User: What catches my eye at this site is an arginine in one of the target's helices: it is met by both an acidic side chain and a stretch of backbone from a nanobody's longest loop. Can we use that nanobody to learn what the site wants?

Model: Yes. The target is a DUF2283 domain-containing protein from Actinomycetota, and the starting nanobody is the first baseline. Nothing here was measured in a binding experiment; structures and effects alike come from a structure prediction model.

Target sequence: MCSAIVKVVILASALKHGIATDDMLHAYRNPIQSSEVEDGWLIIGSDRDGNLIEVGCAMSTEHLRIFHAMKLNPKNLR
Starting nanobody: QVQLVESGGGLVQAGDSLRLSCAASGRIDPDAEIAWFRQAPGKEREFVAAIHSSGHSIYYADSVRGRFTISKDNAKNTVNLRMNSLKSEDTAIYYCAAFLIEVDLDTDDPKYNTYWGQGTQVTVSS

Computed backbone of the complex, before any changes:
Amino acid sequence: MCSAIVKVVILASALKHGIATDDMLHAYRNPIQSSEVEDGWLIIGSDRDGNLIEVGCAMSTEHLRIFHAMKLNPKNLR
Amino acid sequence: QVQLVESGGGLVQAGDSLRLSCAASGRIDPDAEIAWFRQAPGKEREFVAAIHSSGHSIYYADSVRGRFTISKDNAKNTVNLRMNSLKSEDTAIYYCAAFLIEVDLDTDDPKYNTYWGQGTQVTVSS
Repeated sequence: MCSAIVKVVILASALKHGIATDDMLHAYRNPIQSSEVEDGWLIIGSDRDGNLIEVGCAMSTEHLRIFHAMKLNPKNLR
Repeated sequence: QVQLVESGGGLVQAGDSLRLSCAASGRIDPDAEIAWFRQAPGKEREFVAAIHSSGHSIYYADSVRGRFTISKDNAKNTVNLRMNSLKSEDTAIYYCAAFLIEVDLDTDDPKYNTYWGQGTQVTVSS
């Protein structure tokens, strides 16, 4: 069965560093790097202006939750 | 339908503590976070703290970490923000929200299932 994540839920915690929701989604859809972290996944991708951001997410029961986004911390780039 | 009512705001001196409460009526989406935001004059509304509806996950803005504590009282259906060591830069209107944005990846159309309270003023004099 091929299934794709159809719904993304963006939580208030994702806003703590001022990244726009459209930029979070752009980075999620256009990842440069993804890595498993303690509580989910860290995605590195670009915002709509081409700047690198990091997006923290986790799979919930039926959807992806975005709970973190900020300008890329260079130490998280391999 | 969700209604949120904040209480506990006021005028205090720098260094004081204050406790805000957010009373929720109606059914909050189990995936939502209950969050506090604040807005100072001439500035954009900013995130302060959030707690997942389950009570398990808690997040703070860097500017308040270590000074503010968010907690959930399930018996009273309230979310509380204890603010210690208040500074003049904490002066703002504080808003409670039941926060959820759903995005359908096929359409990219967001659905704002977010409910806001009316806000409560916190003023910290130095």

Numbers simply count along each chain, not by an antibody scheme. The arginine is target R29; its partners are binder D108 and the backbone of binder L105, both in CDR3.

User: Start with H52L + L100A + Y112P, one edit in CDR2 and two in CDR3. How does that variant do?

Model: It is predicted to bind better than the start, so all three edits carry forward. Binder H52 only grazes target R65, while L52 lies firmly against it. Binder L100 rests on target V9; the smaller A100 keeps just a light touch on V9 and I10. Position 112 has no steady contact before or after. Leucine's nonpolar bulk may suit the carbon chain of target R65, but the three edits came together, so none earns the credit alone.

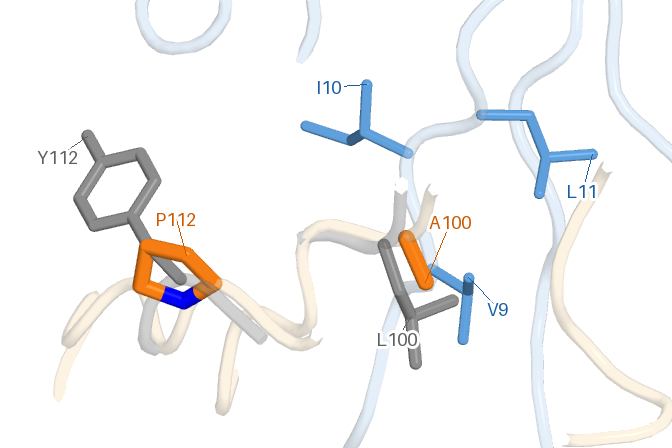
Close-up of L100A and Y112P near target V9, I10 and L11, with old side chains in gray, new ones in orange and target residues in blue. Only one of the repeated predictions is pictured each time, with dashes for its possible hydrogen bonds; the description keeps to bonds found in a majority of the models.

User: On that new baseline, what about E33P in CDR1 + V103W + L105Y in CDR3?

Model: Predicted binding is far weaker, and the baseline stays. Binder E33 hydrogen-bonds to the S13 side chain and to the backbone of target A12 and S13. V103 sits against target L25 and pairs backbone to backbone with V8; L105 covers target I5, V6 and V8. The model can't place the variant reliably, so its new contacts are unreadable. One likely factor is that proline's side chain cannot form E33's hydrogen bonds.

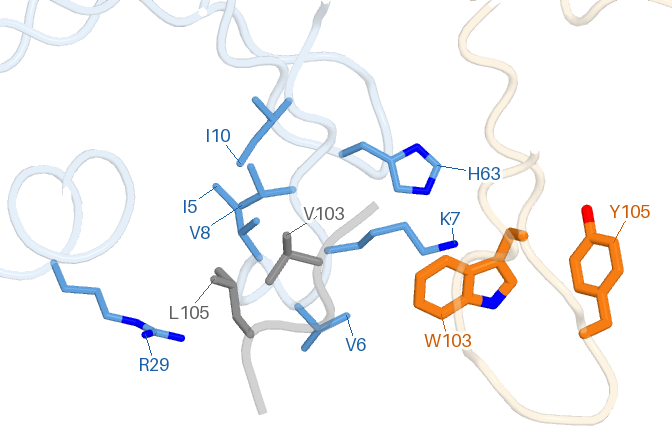
V103W and L105Y laid onto the earlier design's pose, near target I5, V6, K7, V8, I10, R29 and H63.

User: And E33L + A35M, both in CDR1, with L105Y again?

Model: This one is much less likely to bind, by the model, and is not kept. Again there is no trustworthy placement to read. At stake are E33's hydrogen bonds to target A12 and S13, A35's light touch on A12, and L105's nonpolar contacts. Leucine, like proline, has no side-chain group for those hydrogen bonds, which may contribute; the edits can't be separated.

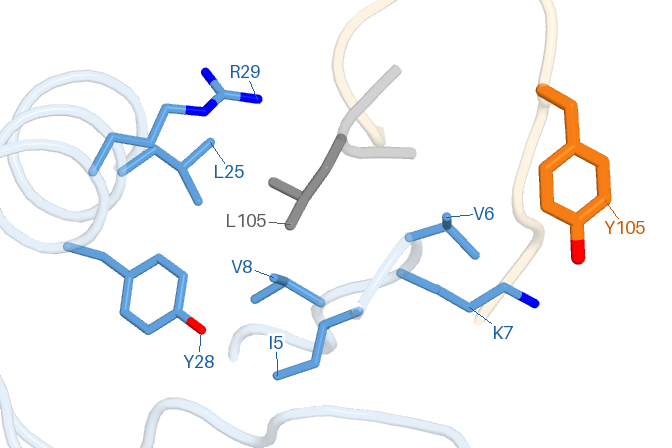
L105Y laid onto the earlier design's pose, near target I5, V6, K7, V8, L25, Y28 and R29.

User: What if E33 is left alone, and the variant is A35I + Y59W, in CDR1 and CDR2?

Model: The calculation strongly disfavors it, so the baseline is unchanged. Binder A35 just brushes target A12, and Y59 rests on target S13 and F67. With the edits, the complex has no dependable pose. Isoleucine is bulkier than alanine and may crowd a tight spot beside A12, though Y59W could be equally to blame.

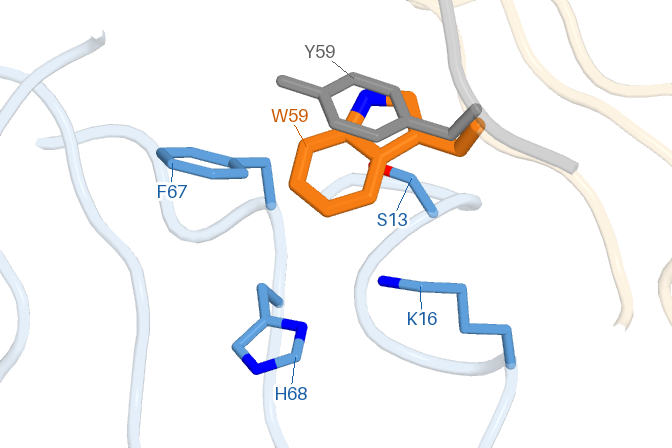
Y59W laid onto the earlier design's pose, near target S13, K16, F67 and H68.

User: Next, D106A + T114I, both in CDR3?

Model: The variant scores above the baseline and replaces it, so A106 and I114 carry forward. Binder D106 lightly touches target V6; A106 has no steady contact, and neither does position 114 with either residue. E33 loses its packing against target S13 but keeps its hydrogen bonds. Removing a charge from beside a nonpolar valine may help. The contacts say nothing about T114I.

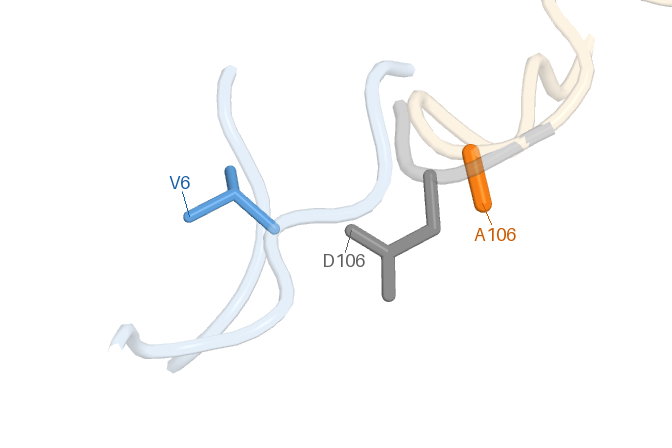
Close-up of D106A near target V6.

User: With those in place, how does E33Y + F99Y fare, pairing CDR1 with CDR3?

Model: Far worse, by prediction, and it is dropped. In the baseline, E33 touches target L11 and hydrogen-bonds to A12 and S13, while F99 covers target L11, A12 and L15. The variant has no reliable pose. Tyrosine is larger than glutamate and carries no negative charge, so it may not replace E33, but this pair alone can't show which edit does the damage.

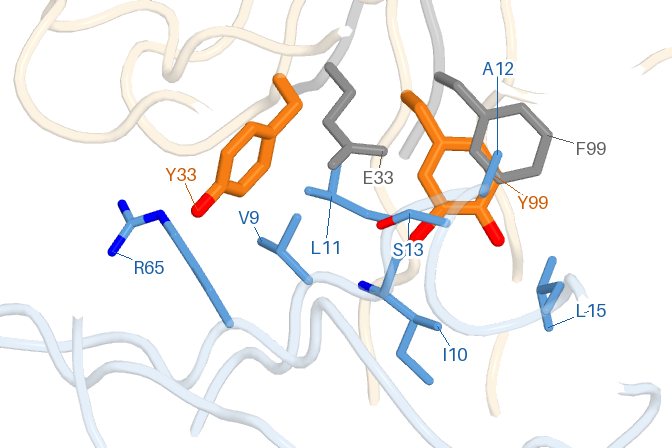
Close-up of E33Y and F99Y near target V9, I10, L11, A12, S13, L15 and R65.

User: Consider D31E + A32V in CDR1 with L52N in CDR2. Where does that land?

Model: Below the baseline, by a clear margin in the model, so it isn't adopted. Binder D31 hydrogen-bonds to target H63 and forms a salt bridge with R65; E31 makes only light contact there. V32 loses a faint touch on target L11, and N52 loses L52's contact with R65. Framework F37 and F47 gain contact with target L15, and Y59 with K16, without rescuing the score. Glutamate keeps the charge but is longer, which may spoil the fit.

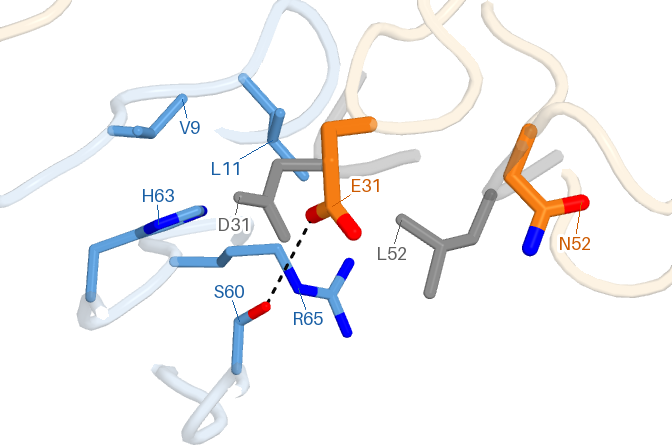
Close-up of D31E and L52N near target V9, L11, S60, H63 and R65.

User: Then D29F in CDR1 + F99Y in CDR3?

Model: The model sees essentially no difference, and the baseline stays. Binder D29 has no steady contact; F29 reaches target V9 and H63. Y99 keeps all of F99's contacts with target L11, A12 and L15, and L105 gains packing against R29. Tyrosine retains an aromatic ring, which probably explains why it can stand in for phenylalanine.

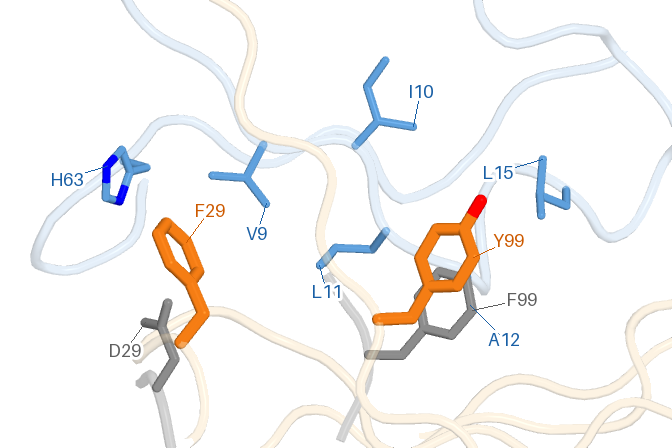
Close-up of D29F and F99Y near target V9, I10, L11, A12, L15 and H63.

User: How about D29F again, now with H56D in CDR2?

Model: Predicted binding drops sharply, so neither edit is kept. Yet neither position has a steady target contact before or after, and binder L52 even gains contact with target L11. The contacts don't explain the loss. Since D29F was harmless beside F99Y, suspicion falls on H56D, without proof.

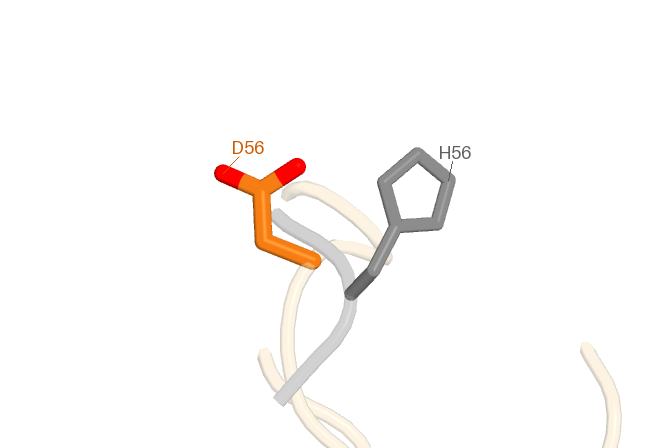
Close-up of H56D, with no target residue near enough to be drawn.

User: And F99Y + A100G + A106R, all in CDR3?

Model: It is predicted to bind worse, and the baseline holds. Y99 again matches F99's contacts, and G100 keeps the light touch on target V9 and I10. The visible change is R106, which now lies against target V6. A charged arginine may be a poor match for that nonpolar valine, though A100G can't be cleared.

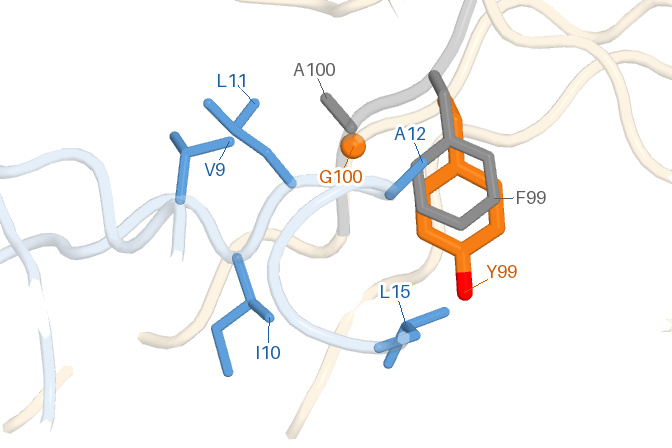
Close-up of F99Y and A100G near target V9, I10, L11, A12 and L15.

User: What about A35N + Y59M + L105F, spread over the three CDRs?

Model: The calculation disfavors it heavily, and it is set aside, despite several added contacts. F105 covers target I5, V6, V8, Y28 and R29, and its backbone bonds to V6 as well as R29. N35 still only brushes target A12, while M59 keeps S13 but trades F67 for H68. Elsewhere, L52 loses its contact with target R65, and binder R65 comes close to target K16. Those two positive charges should repel, one possible cost among several.

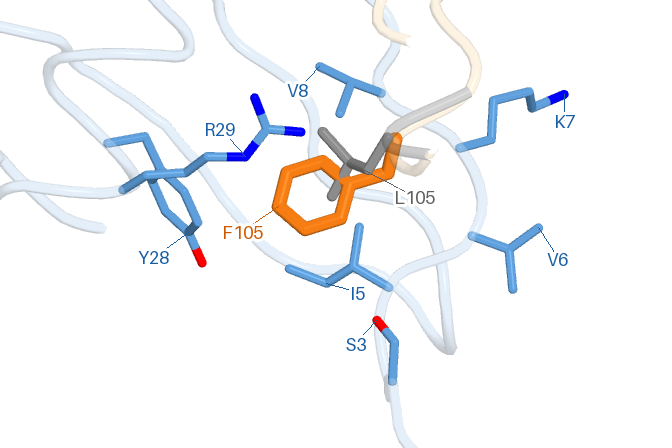
Close-up of L105F near target S3, I5, V6, K7, V8, Y28 and R29.

User: Does F99Y + P110T, also in CDR3, change anything?

Model: Hardly: the variant scores level with the baseline, which is retained. Y99 repeats F99's contacts with target L11, A12 and L15, and position 110 has no steady contact either way. The shared aromatic ring again fits the result.

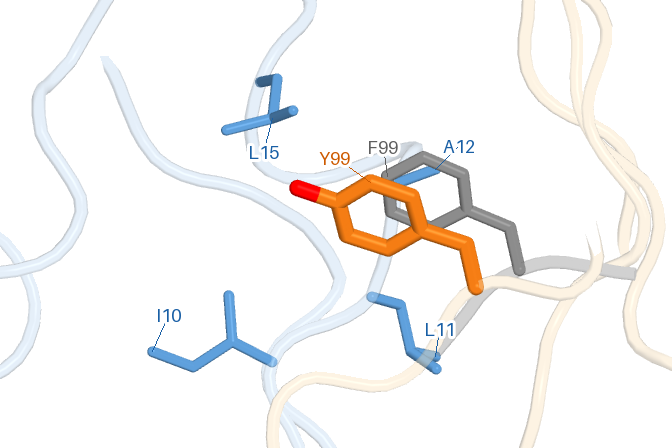
Close-up of F99Y near target I10, L11, A12 and L15.

User: Now gentler-looking swaps: E33Q + L52Y + D108E, in CDR1, CDR2 and CDR3.

Model: By the model, this variant is far less likely to bind, so the baseline stands. Q33 keeps E33's listed contacts, E108 keeps the salt bridge with target R29, and Y52 touches target L11 and hydrogen-bonds to R65. Binder R65 again sits close to target K16, where like charges may repel. Otherwise the contacts don't account for so large a loss.

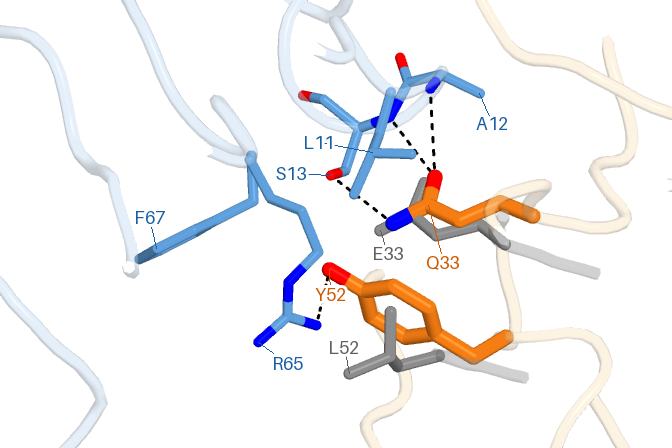
Close-up of E33Q and L52Y near target L11, A12, S13, R65 and F67.

User: E33K in CDR1 + I101T + E102G in CDR3?

Model: Much worse, the model predicts, and nothing is carried over. Baseline E33 holds target A12 and S13, I101 pairs backbone to backbone with target I10, and E102 forms a salt bridge with K7. No reliable pose emerges for the variant. Glycine has no side chain to replace that salt bridge, a plausible part of the loss.

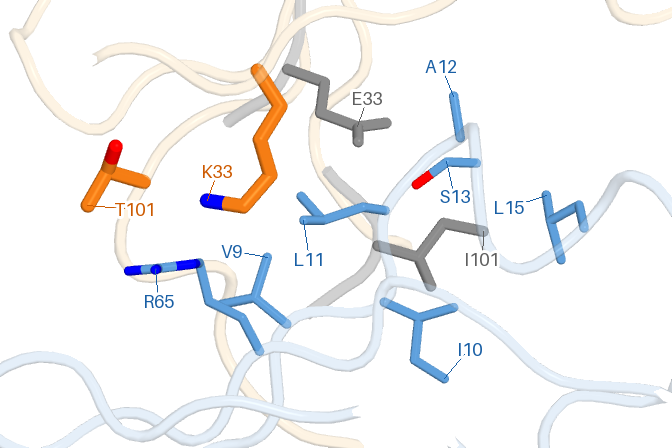
E33K and I101T laid onto the earlier design's pose, near target V9, I10, L11, A12, S13, L15 and R65.

User: And F99I + I101T + L105Y, all in CDR3?

Model: It falls far below the baseline in the prediction and is rejected. F99's packing on target L11, A12 and L15, I101's backbone pairing with I10, and L105's contacts with V6, V8 and R29 are all in question, because the variant can't be placed with confidence. Isoleucine lacks the aromatic ring that tyrosine preserves, which may matter at 99.

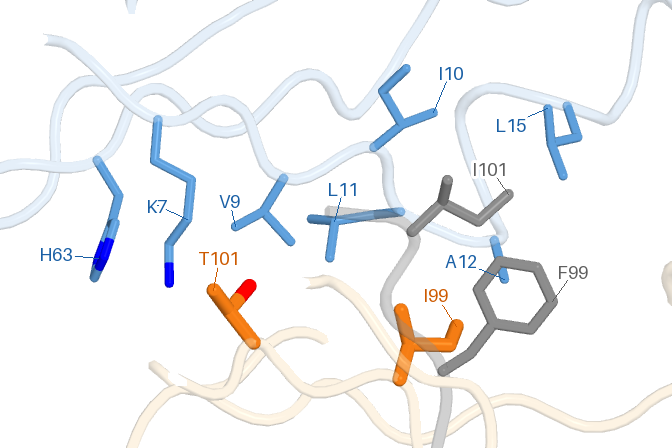
F99I and I101T laid onto the earlier design's pose, near target K7, V9, I10, L11, A12, L15 and H63.

User: S57R in CDR2 + F99L in CDR3?

Model: Predicted binding is again far weaker, so the baseline remains. S57 has no steady target contact, whereas F99 covers target L11, A12 and L15. The variant's pose is too uncertain to read. Leucine is nonpolar but has no ring, so F99L is a reasonable suspect; S57R remains another.

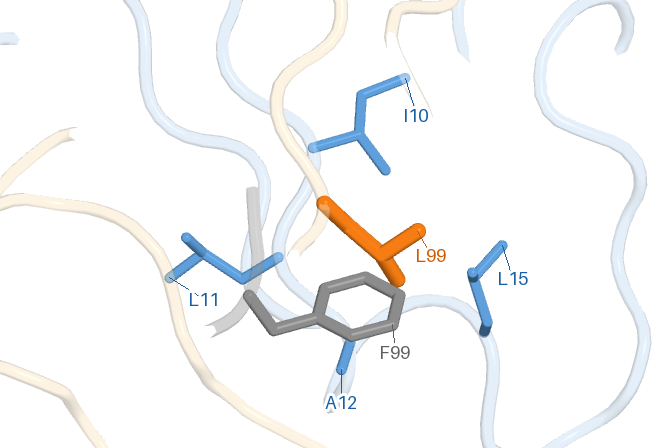
Close-up of F99L near target I10, L11, A12 and L15.

User: What does E33K + F99L + A100M do, across CDR1 and CDR3?

Model: The calculation puts it far below the baseline, and it isn't kept. It disturbs E33's hydrogen bonds to target A12 and S13, F99's nonpolar contacts, and A100's light touch on V9 and I10, with no dependable pose to show what replaces them. Lysine reverses the charge at 33, which may hurt, but the three effects can't be divided.

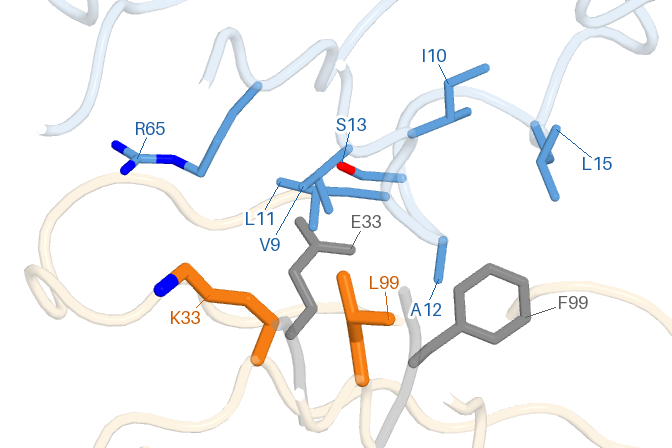
E33K and F99L laid onto the earlier design's pose, near target V9, I10, L11, A12, S13, L15 and R65.

User: Which design is best overall?

Model: The one with H52L + L100A + Y112P + D106A + T114I, predicted to bind better than the start.

Best design: QVQLVESGGGLVQAGDSLRLSCAASGRIDPDAEIAWFRQAPGKEREFVAAILSSGHSIYYADSVRGRFTISKDNAKNTVNLRMNSLKSEDTAIYYCAAFAIEVDLATDDPKPNIYWGQGTQVTVSS

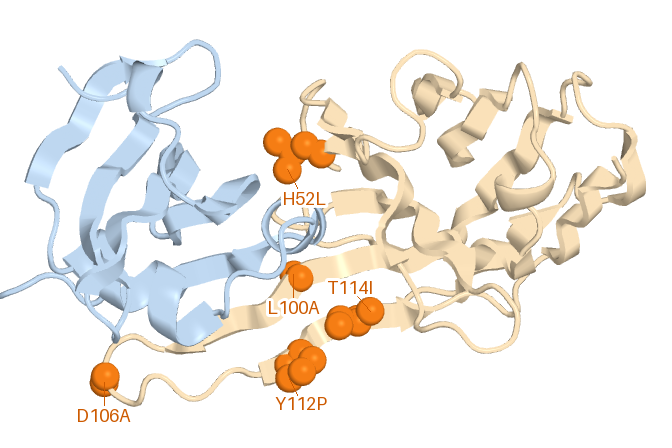
The whole complex, with the target in pale blue, the binder in pale orange and side chains that differ from the start as orange spheres.

User: So what does this target want from a binder?

Model: The predictions favor acidic side chains opposite its basic residues: binder D31 for target H63 and R65, E102 for K7, and D108 for R29. They favor glutamate at 33, bonded to A12 and S13; every replacement tried there fell far short, always alongside other edits.

At 99, keep an aromatic ring over target L11, A12 and L15: phenylalanine and tyrosine look interchangeable, while variants with leucine or isoleucine did badly. The backbones of I101 and V103 pair with target I10 and V8, so that stretch of CDR3 should stay able to run along the strand. Leucine suits 105, over V6 and V8, and 52, against R65; variants changing either did worse. Y59, on S13 and F67, is also best left alone.

Avoid larger residues at 35, where every variant tried failed, and charge at 106, near V6. Be wary of aspartate at 56. Most of these edits were tested in groups, so treat the lessons as leads. And more contacts don't guarantee a better prediction, as L105F's variant shows.